The target is an ABC transporter from Gracilibacillus, or possibly one domain of it. The site in question is a largely helical surface, rich in acidic side chains, with a few aromatic and aliphatic residues among them.

Target sequence: MENAILNIFEDWEKKLENDEWYFQNAYENLVEGLTSEEAFLQIPAIIHILLKTVDCFLLSEGVEILIGIYHIADTTQVHPFFEEKRVDIEHHLSKHGDQHAQEVYGALKRRTYA

The starting design is an 89-residue minibinder: MKLSREEREEAREEFGRKNPEIQELVEKQREQLKEIVRELMAAEIGKEGKDGKNRLYRRLRILSIEMREFRRRIEEFRLEIIEEAAAQQ

All structures and binding outcomes here are computed, not measured. Each variant is made from the incumbent, the best design so far, and compared with it. At the start, the binder's second and third helices supply most of the interface, with some help from the first.

The Y57K variant is predicted to bind the target better than the starting design. On the binder's third helix, Tyr57 lies against target Trp12, Cys56 and Phe57 and hydrogen-bonds to Asp55. Lysine gives up Trp12, stays against Cys56 and Phe57, and forms a salt bridge with Asp55. Its long hydrocarbon stem and charged tip probably suit a spot where nonpolar surface adjoins an acid. Y57K is carried forward.

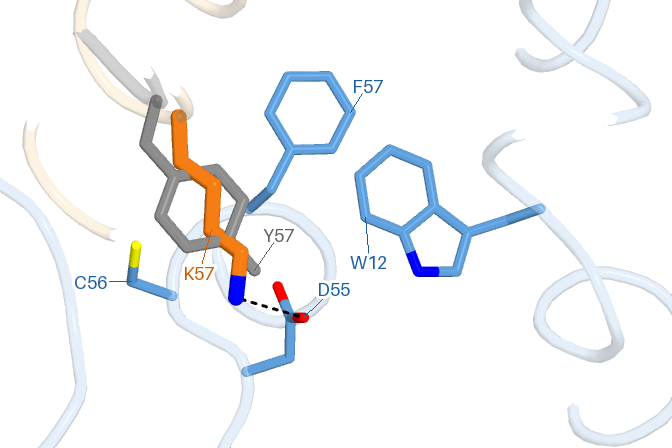
Y57K beside target Trp12, Asp55, Cys56 and Phe57, with the old side chain gray, the new one orange and target residues blue. Dashes in these pictures mark polar contacts in a single prediction; only those that persist from model to model count as bonds in the text.

R61Q brings a large decrease in predicted binding. Arg61, a helical turn further along the binder, rests on target Phe57 and His100, hydrogen-bonds to the Phe57 backbone and pairs with Glu61. Glutamine still touches both rings and adds Ser60, but makes neither polar link, and a salt bridge from binder Arg12 to target Glu20 also disappears. Filling this space is apparently not enough, and the incumbent stays.

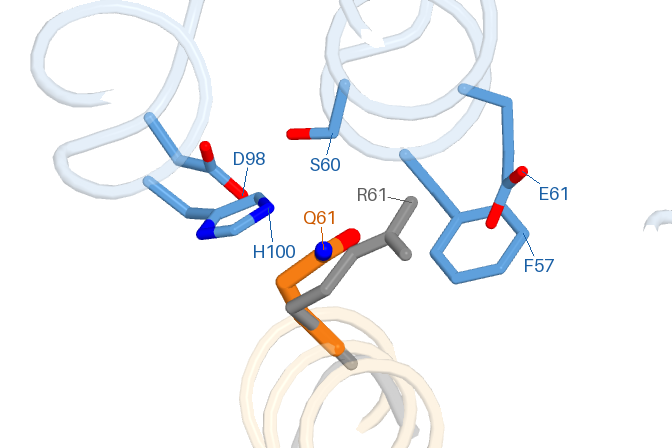
R61Q with target Phe57, Ser60, Glu61 and His100.

With R8D, the modelled grip neither tightens nor loosens appreciably. Arg8, on the binder's first helix, forms a salt bridge with target Glu28, whereas aspartate makes no lasting contact. Tolerance of a charge reversal suggests that this bridge contributes little. The incumbent keeps Arg8.

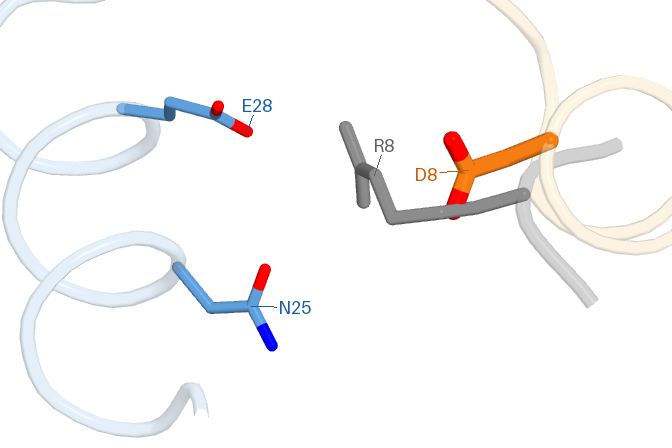
R8D near target Asn25 and Glu28.

L60K with R61L gives a far worse predicted binder and is discarded. Binder Leu60 normally sits among target Trp12, Leu16 and Phe57. The variant cannot be placed reliably on the target, so its contacts are unknown. Putting a charge in a hydrophobic patch and removing the polar links of binder Arg61 could both be costly.

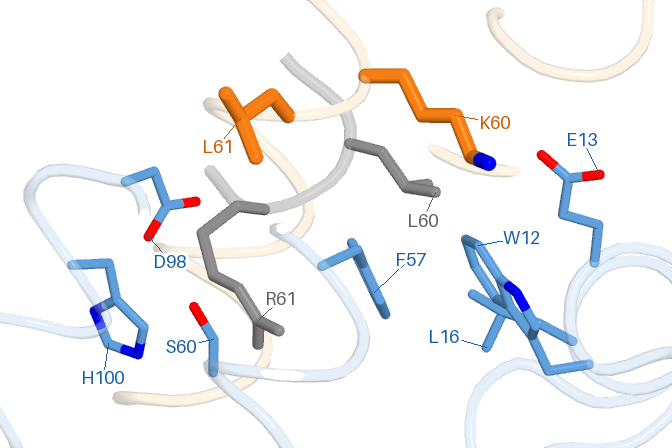
L60K and R61L with target Trp12, Leu16, Phe57 and His100.

After K57R, the binder is expected to lose affinity relative to the incumbent. Arginine preserves the salt bridge to target Asp55 and the contact with Cys56, but no longer lies against Phe57. Elsewhere, binder Lys2 gains contact with target Glu28. The charge is unchanged, so the slimmer lysine may simply fit better, and it is retained.

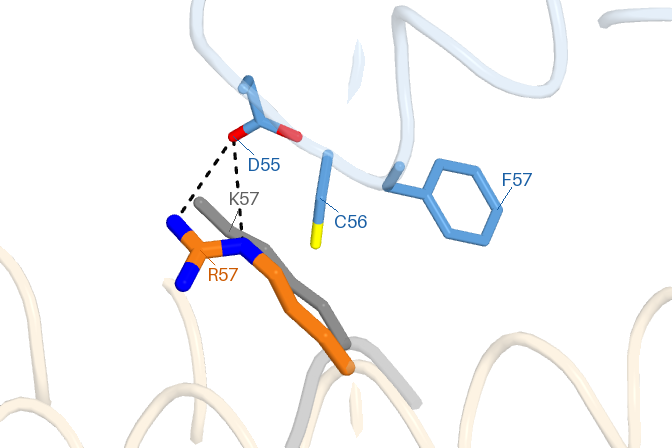
K57R beside target Asp55, Cys56 and Phe57.

The R71M variant is computed to bind worse than the incumbent. Arg71, on the binder's third helix, leans on target Trp21 and Gln24, hydrogen-bonds to Asn25 and pairs with Glu28. Methionine keeps only the first two contacts. Binder Arg8 settles against target Glu28, while binder Arg12 loses its bridge to Glu20. Methionine seems to offer too little in exchange for the polar links, and it is dropped.

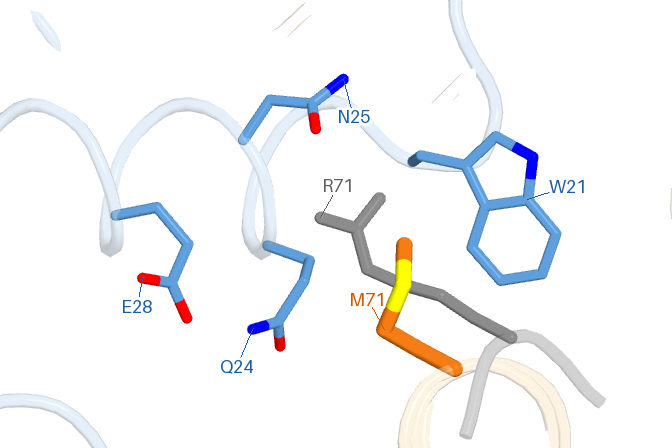
R71M with target Trp21, Gln24, Asn25 and Glu28.

For L60V, predicted binding is essentially unchanged. The shorter valine reaches target Phe57 but not Trp12 or Leu16. On the binder's second helix, Leu33 loses target Leu16 and Met41 gains Glu17. A smaller hydrophobic residue appears tolerable, although the contacts do not explain why the lost packing costs so little. Leu60 remains.

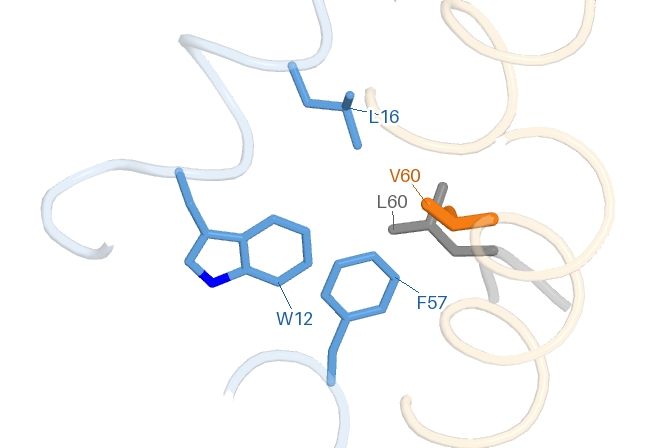
L60V among target Trp12, Leu16 and Phe57.

With R5Q and I74A together, the modelled grip tightens. In the incumbent, neither Arg5 on the first helix nor Ile74 on the third holds a steady contact with the target. Gln5 now hydrogen-bonds to target Asn29 and the backbone of Asn25, while Ala74 remains unengaged. Binder Arg8, Met41 and Phe70 gain packing against target Glu28, Glu17 and Trp21 respectively, and binder Arg12 loses its bridge to Glu20. The new hydrogen bonds are a plausible cause, but neither mutation is tested alone. Both enter the incumbent.

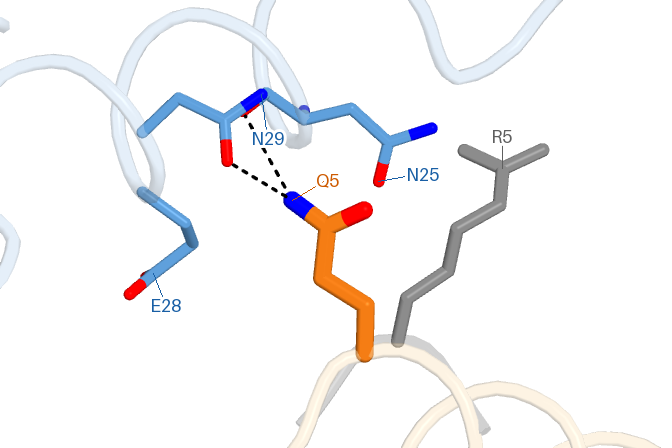
R5Q near target Asn25, Glu28 and Asn29, with the old binder superimposed on the new pose.

K57R with R68D makes a far worse binder in the prediction and is set aside. Arg68, on the binder's third helix, bridges to target Glu61 and Glu64, which would probably repel an aspartate. No dependable pose emerges to confirm this, and K57R, already unfavorable alone, may share the responsibility.

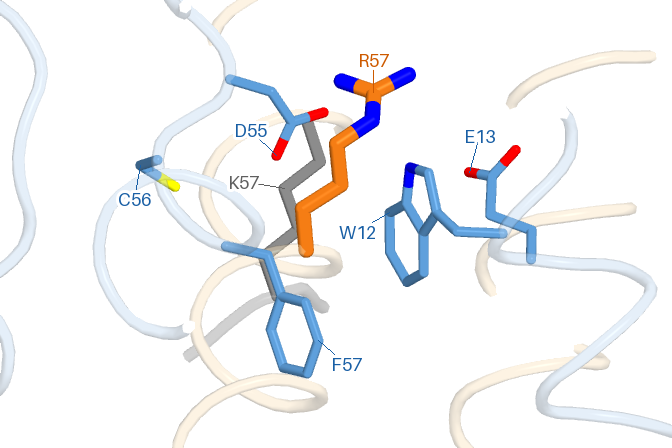
K57R near target Asp55, Cys56 and Phe57, with the variant superimposed on the earlier design's pose.

After E44R, expected affinity is about level with the incumbent. Glu44, on the binder's second helix, sits close to the like-charged target Glu13, and arginine turns that encounter into a salt bridge. Binder Arg68 also gains target Gln24, but binder Leu40 loses Trp12 and Glu13. These changes may cancel, so repairing an apparent charge clash need not pay. Glu44 stays.

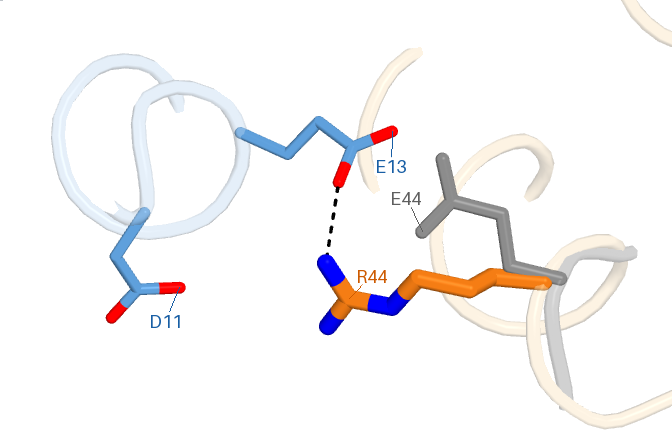
E44R beside target Asp11 and Glu13.

E44G with R61F sharply decreases computed binding, and neither is kept. Glycine makes no stable target contact. Phenylalanine spreads over target Phe57, Ser60, Glu61, Glu64 and His100, but cannot supply arginine's salt bridge or hydrogen bond. Other contacts shift both ways: binder Lys34 gains a bridge to target Glu20, for example, while binder Leu40 and Ile65 lose their packing. As with R61Q, the missing polar links are a likely cause, though glycine could also destabilize the second helix.

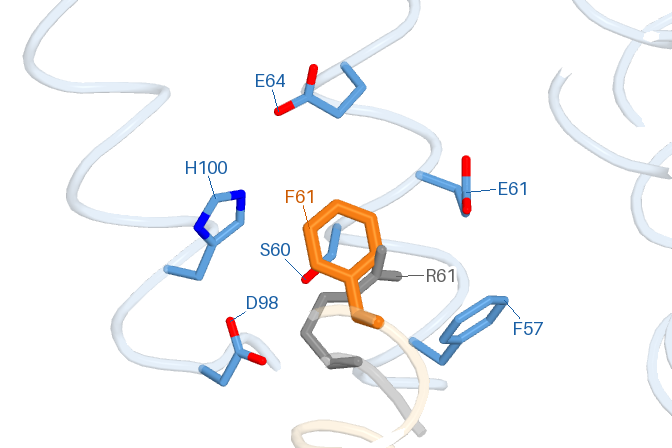
R61F with target Phe57, Ser60, Glu61, Glu64 and His100.

With F70S and R71Y, the predicted grip loosens greatly. These neighbors on the binder's third helix both touch target Trp21 in the incumbent. Serine loses that contact, and tyrosine keeps it but gives up Gln24 and the hydrogen bond to Asn25. Thinner coverage around the tryptophan may explain the loss, without showing which mutation matters more. The pair is rejected.

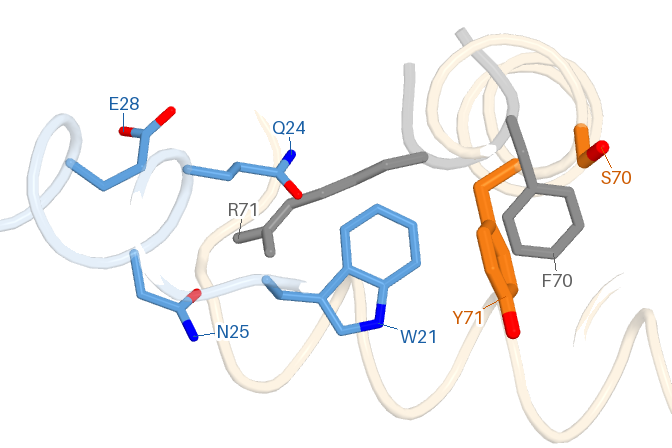
F70S and R71Y with target Trp21, Gln24, Asn25 and Glu28.

F70L alone yields a worse predicted binder. Leucine is hydrophobic, but it does not maintain the contact that binder Phe70 makes with target Trp21. The reach and flat face of a ring probably matter here, and Phe70 is retained.

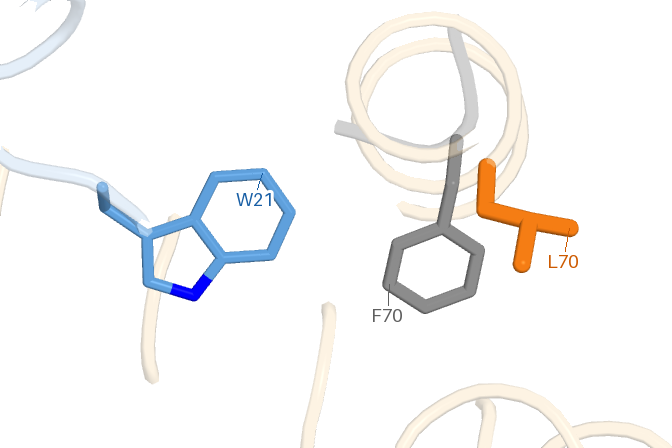
F70L beside target Trp21.

After F70Y, the binder is expected to roughly match the incumbent's affinity. Tyrosine rests against target Trp21 as phenylalanine does, which supports the idea that the ring is what counts. The added hydroxyl brings no evident benefit, and the incumbent is unchanged.

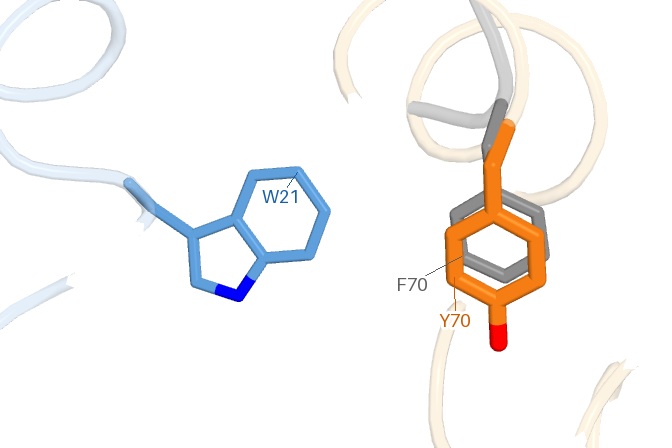
F70Y beside target Trp21.

The variant combining L60F and R68Y is predicted to bind far worse and is not kept. It has no trustworthy pose, so only the old contacts offer clues. Phenylalanine may crowd the patch formed by target Trp12, Leu16 and Phe57, while tyrosine lacks the charge that pairs with target Glu61 and Glu64.

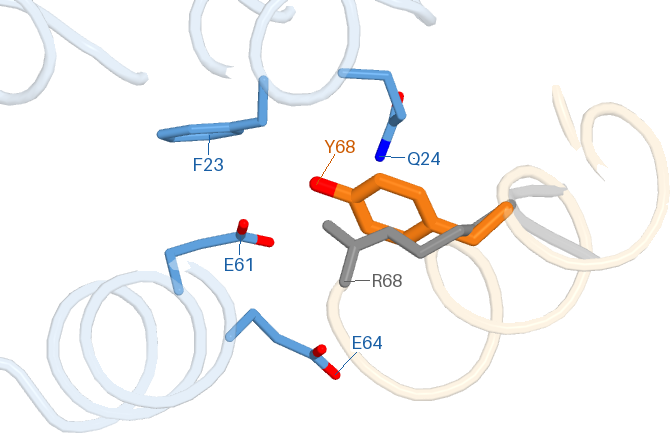
R68Y near target Gln24, Glu61 and Glu64, with the variant superimposed on the earlier design's pose.

L60W causes a large decrease in modelled binding. Again the binder finds no well-defined position, but this time a single mutation is responsible. Given that valine is tolerated, tryptophan is probably too bulky for the space between target Trp12, Leu16 and Phe57. The binder keeps Leu60.

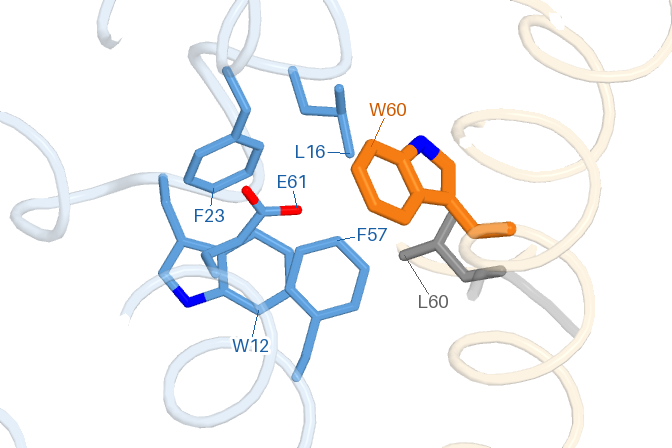
L60W among target Trp12, Leu16, Phe23, Phe57 and Glu61.

With R71F, the computed grip tightens. In this incumbent, binder Arg71 touches target Trp21 and Gln24 and hydrogen-bonds to Asn25, but no longer bridges to Glu28. Phenylalanine lies across Trp21, Gln24 and Glu28. Binder Arg8 trades its bridge with target Glu28 for a hydrogen bond to Asn25, binder Val26 meets target Trp21, and binder Lys34 pairs with target Glu20. A rigid ring may cover this surface better than methionine does, although methionine was tried in an earlier background and tyrosine only alongside F70S. R71F is carried forward.

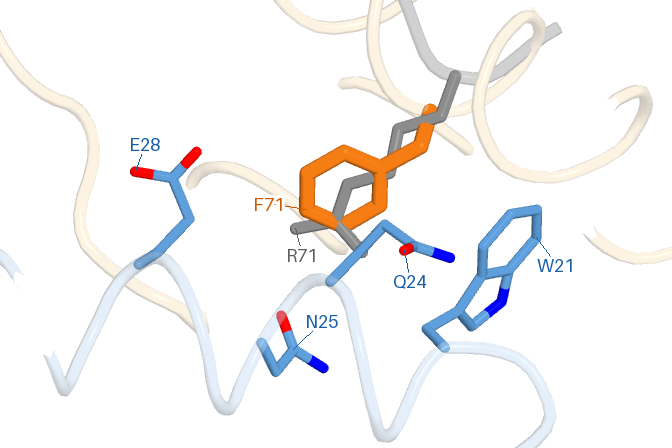
R71F with target Trp21, Gln24, Asn25 and Glu28.

E44L with R68S produces a far worse predicted binder and is discarded. Leucine removes the acid near target Glu13, while serine is too short to reproduce the packing of binder Arg68 on target Gln24 and Glu64, and has no charge for Glu61. No reliable pose is available. Since position 44 tolerates arginine, suspicion falls on R68S, but its effect is not isolated.

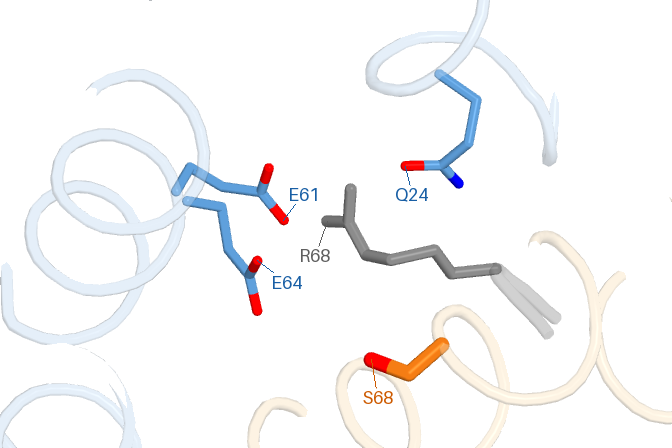
R68S near target Gln24, Glu61 and Glu64, with the variant superimposed on the earlier design's pose.

The best design overall carries R5Q, Y57K, R71F and I74A. It is predicted to bind far better than the start, with a confidently modelled interface.

Final sequence: MKLSQEEREEAREEFGRKNPEIQELVEKQREQLKEIVRELMAAEIGKEGKDGKNRLKRRLRILSIEMREFFRRAEEFRLEIIEEAAAQQ

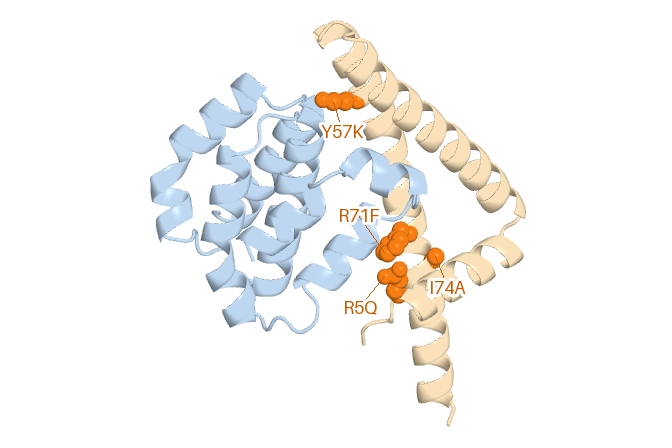
The final complex, with the target pale blue, the binder pale orange and side chains that differ from the start as orange spheres.

The predictions favor a binder that meets this target's acids with well-placed positive charges and its hydrophobic patches with side chains of fitting size. On the binder's third helix, that means lysine at 57 for target Asp55 and Phe57, and arginine at 61 for target Glu61 and the Phe57 backbone. Arginine at 68 also seems worth keeping, though it is only ever changed alongside another residue. Binder position 60 suits leucine or valine. Around target Trp21, the predictions favor phenylalanine or tyrosine at binder position 70 and phenylalanine at 71. Binder Gln5 and Ala74 are favored as a pair, while the second helix supplies largely untested contacts along target Glu13, Leu16, Glu17 and Glu20.

The changes to avoid, by the same predictions, are removing the positive charge at binder position 61 or probably 68, putting great bulk or probably a charge at 60, and losing the ring at 70. Charge reversals at 8 and 44 make little predicted difference, so even on this acidic surface the value of a salt bridge appears to depend on where it sits.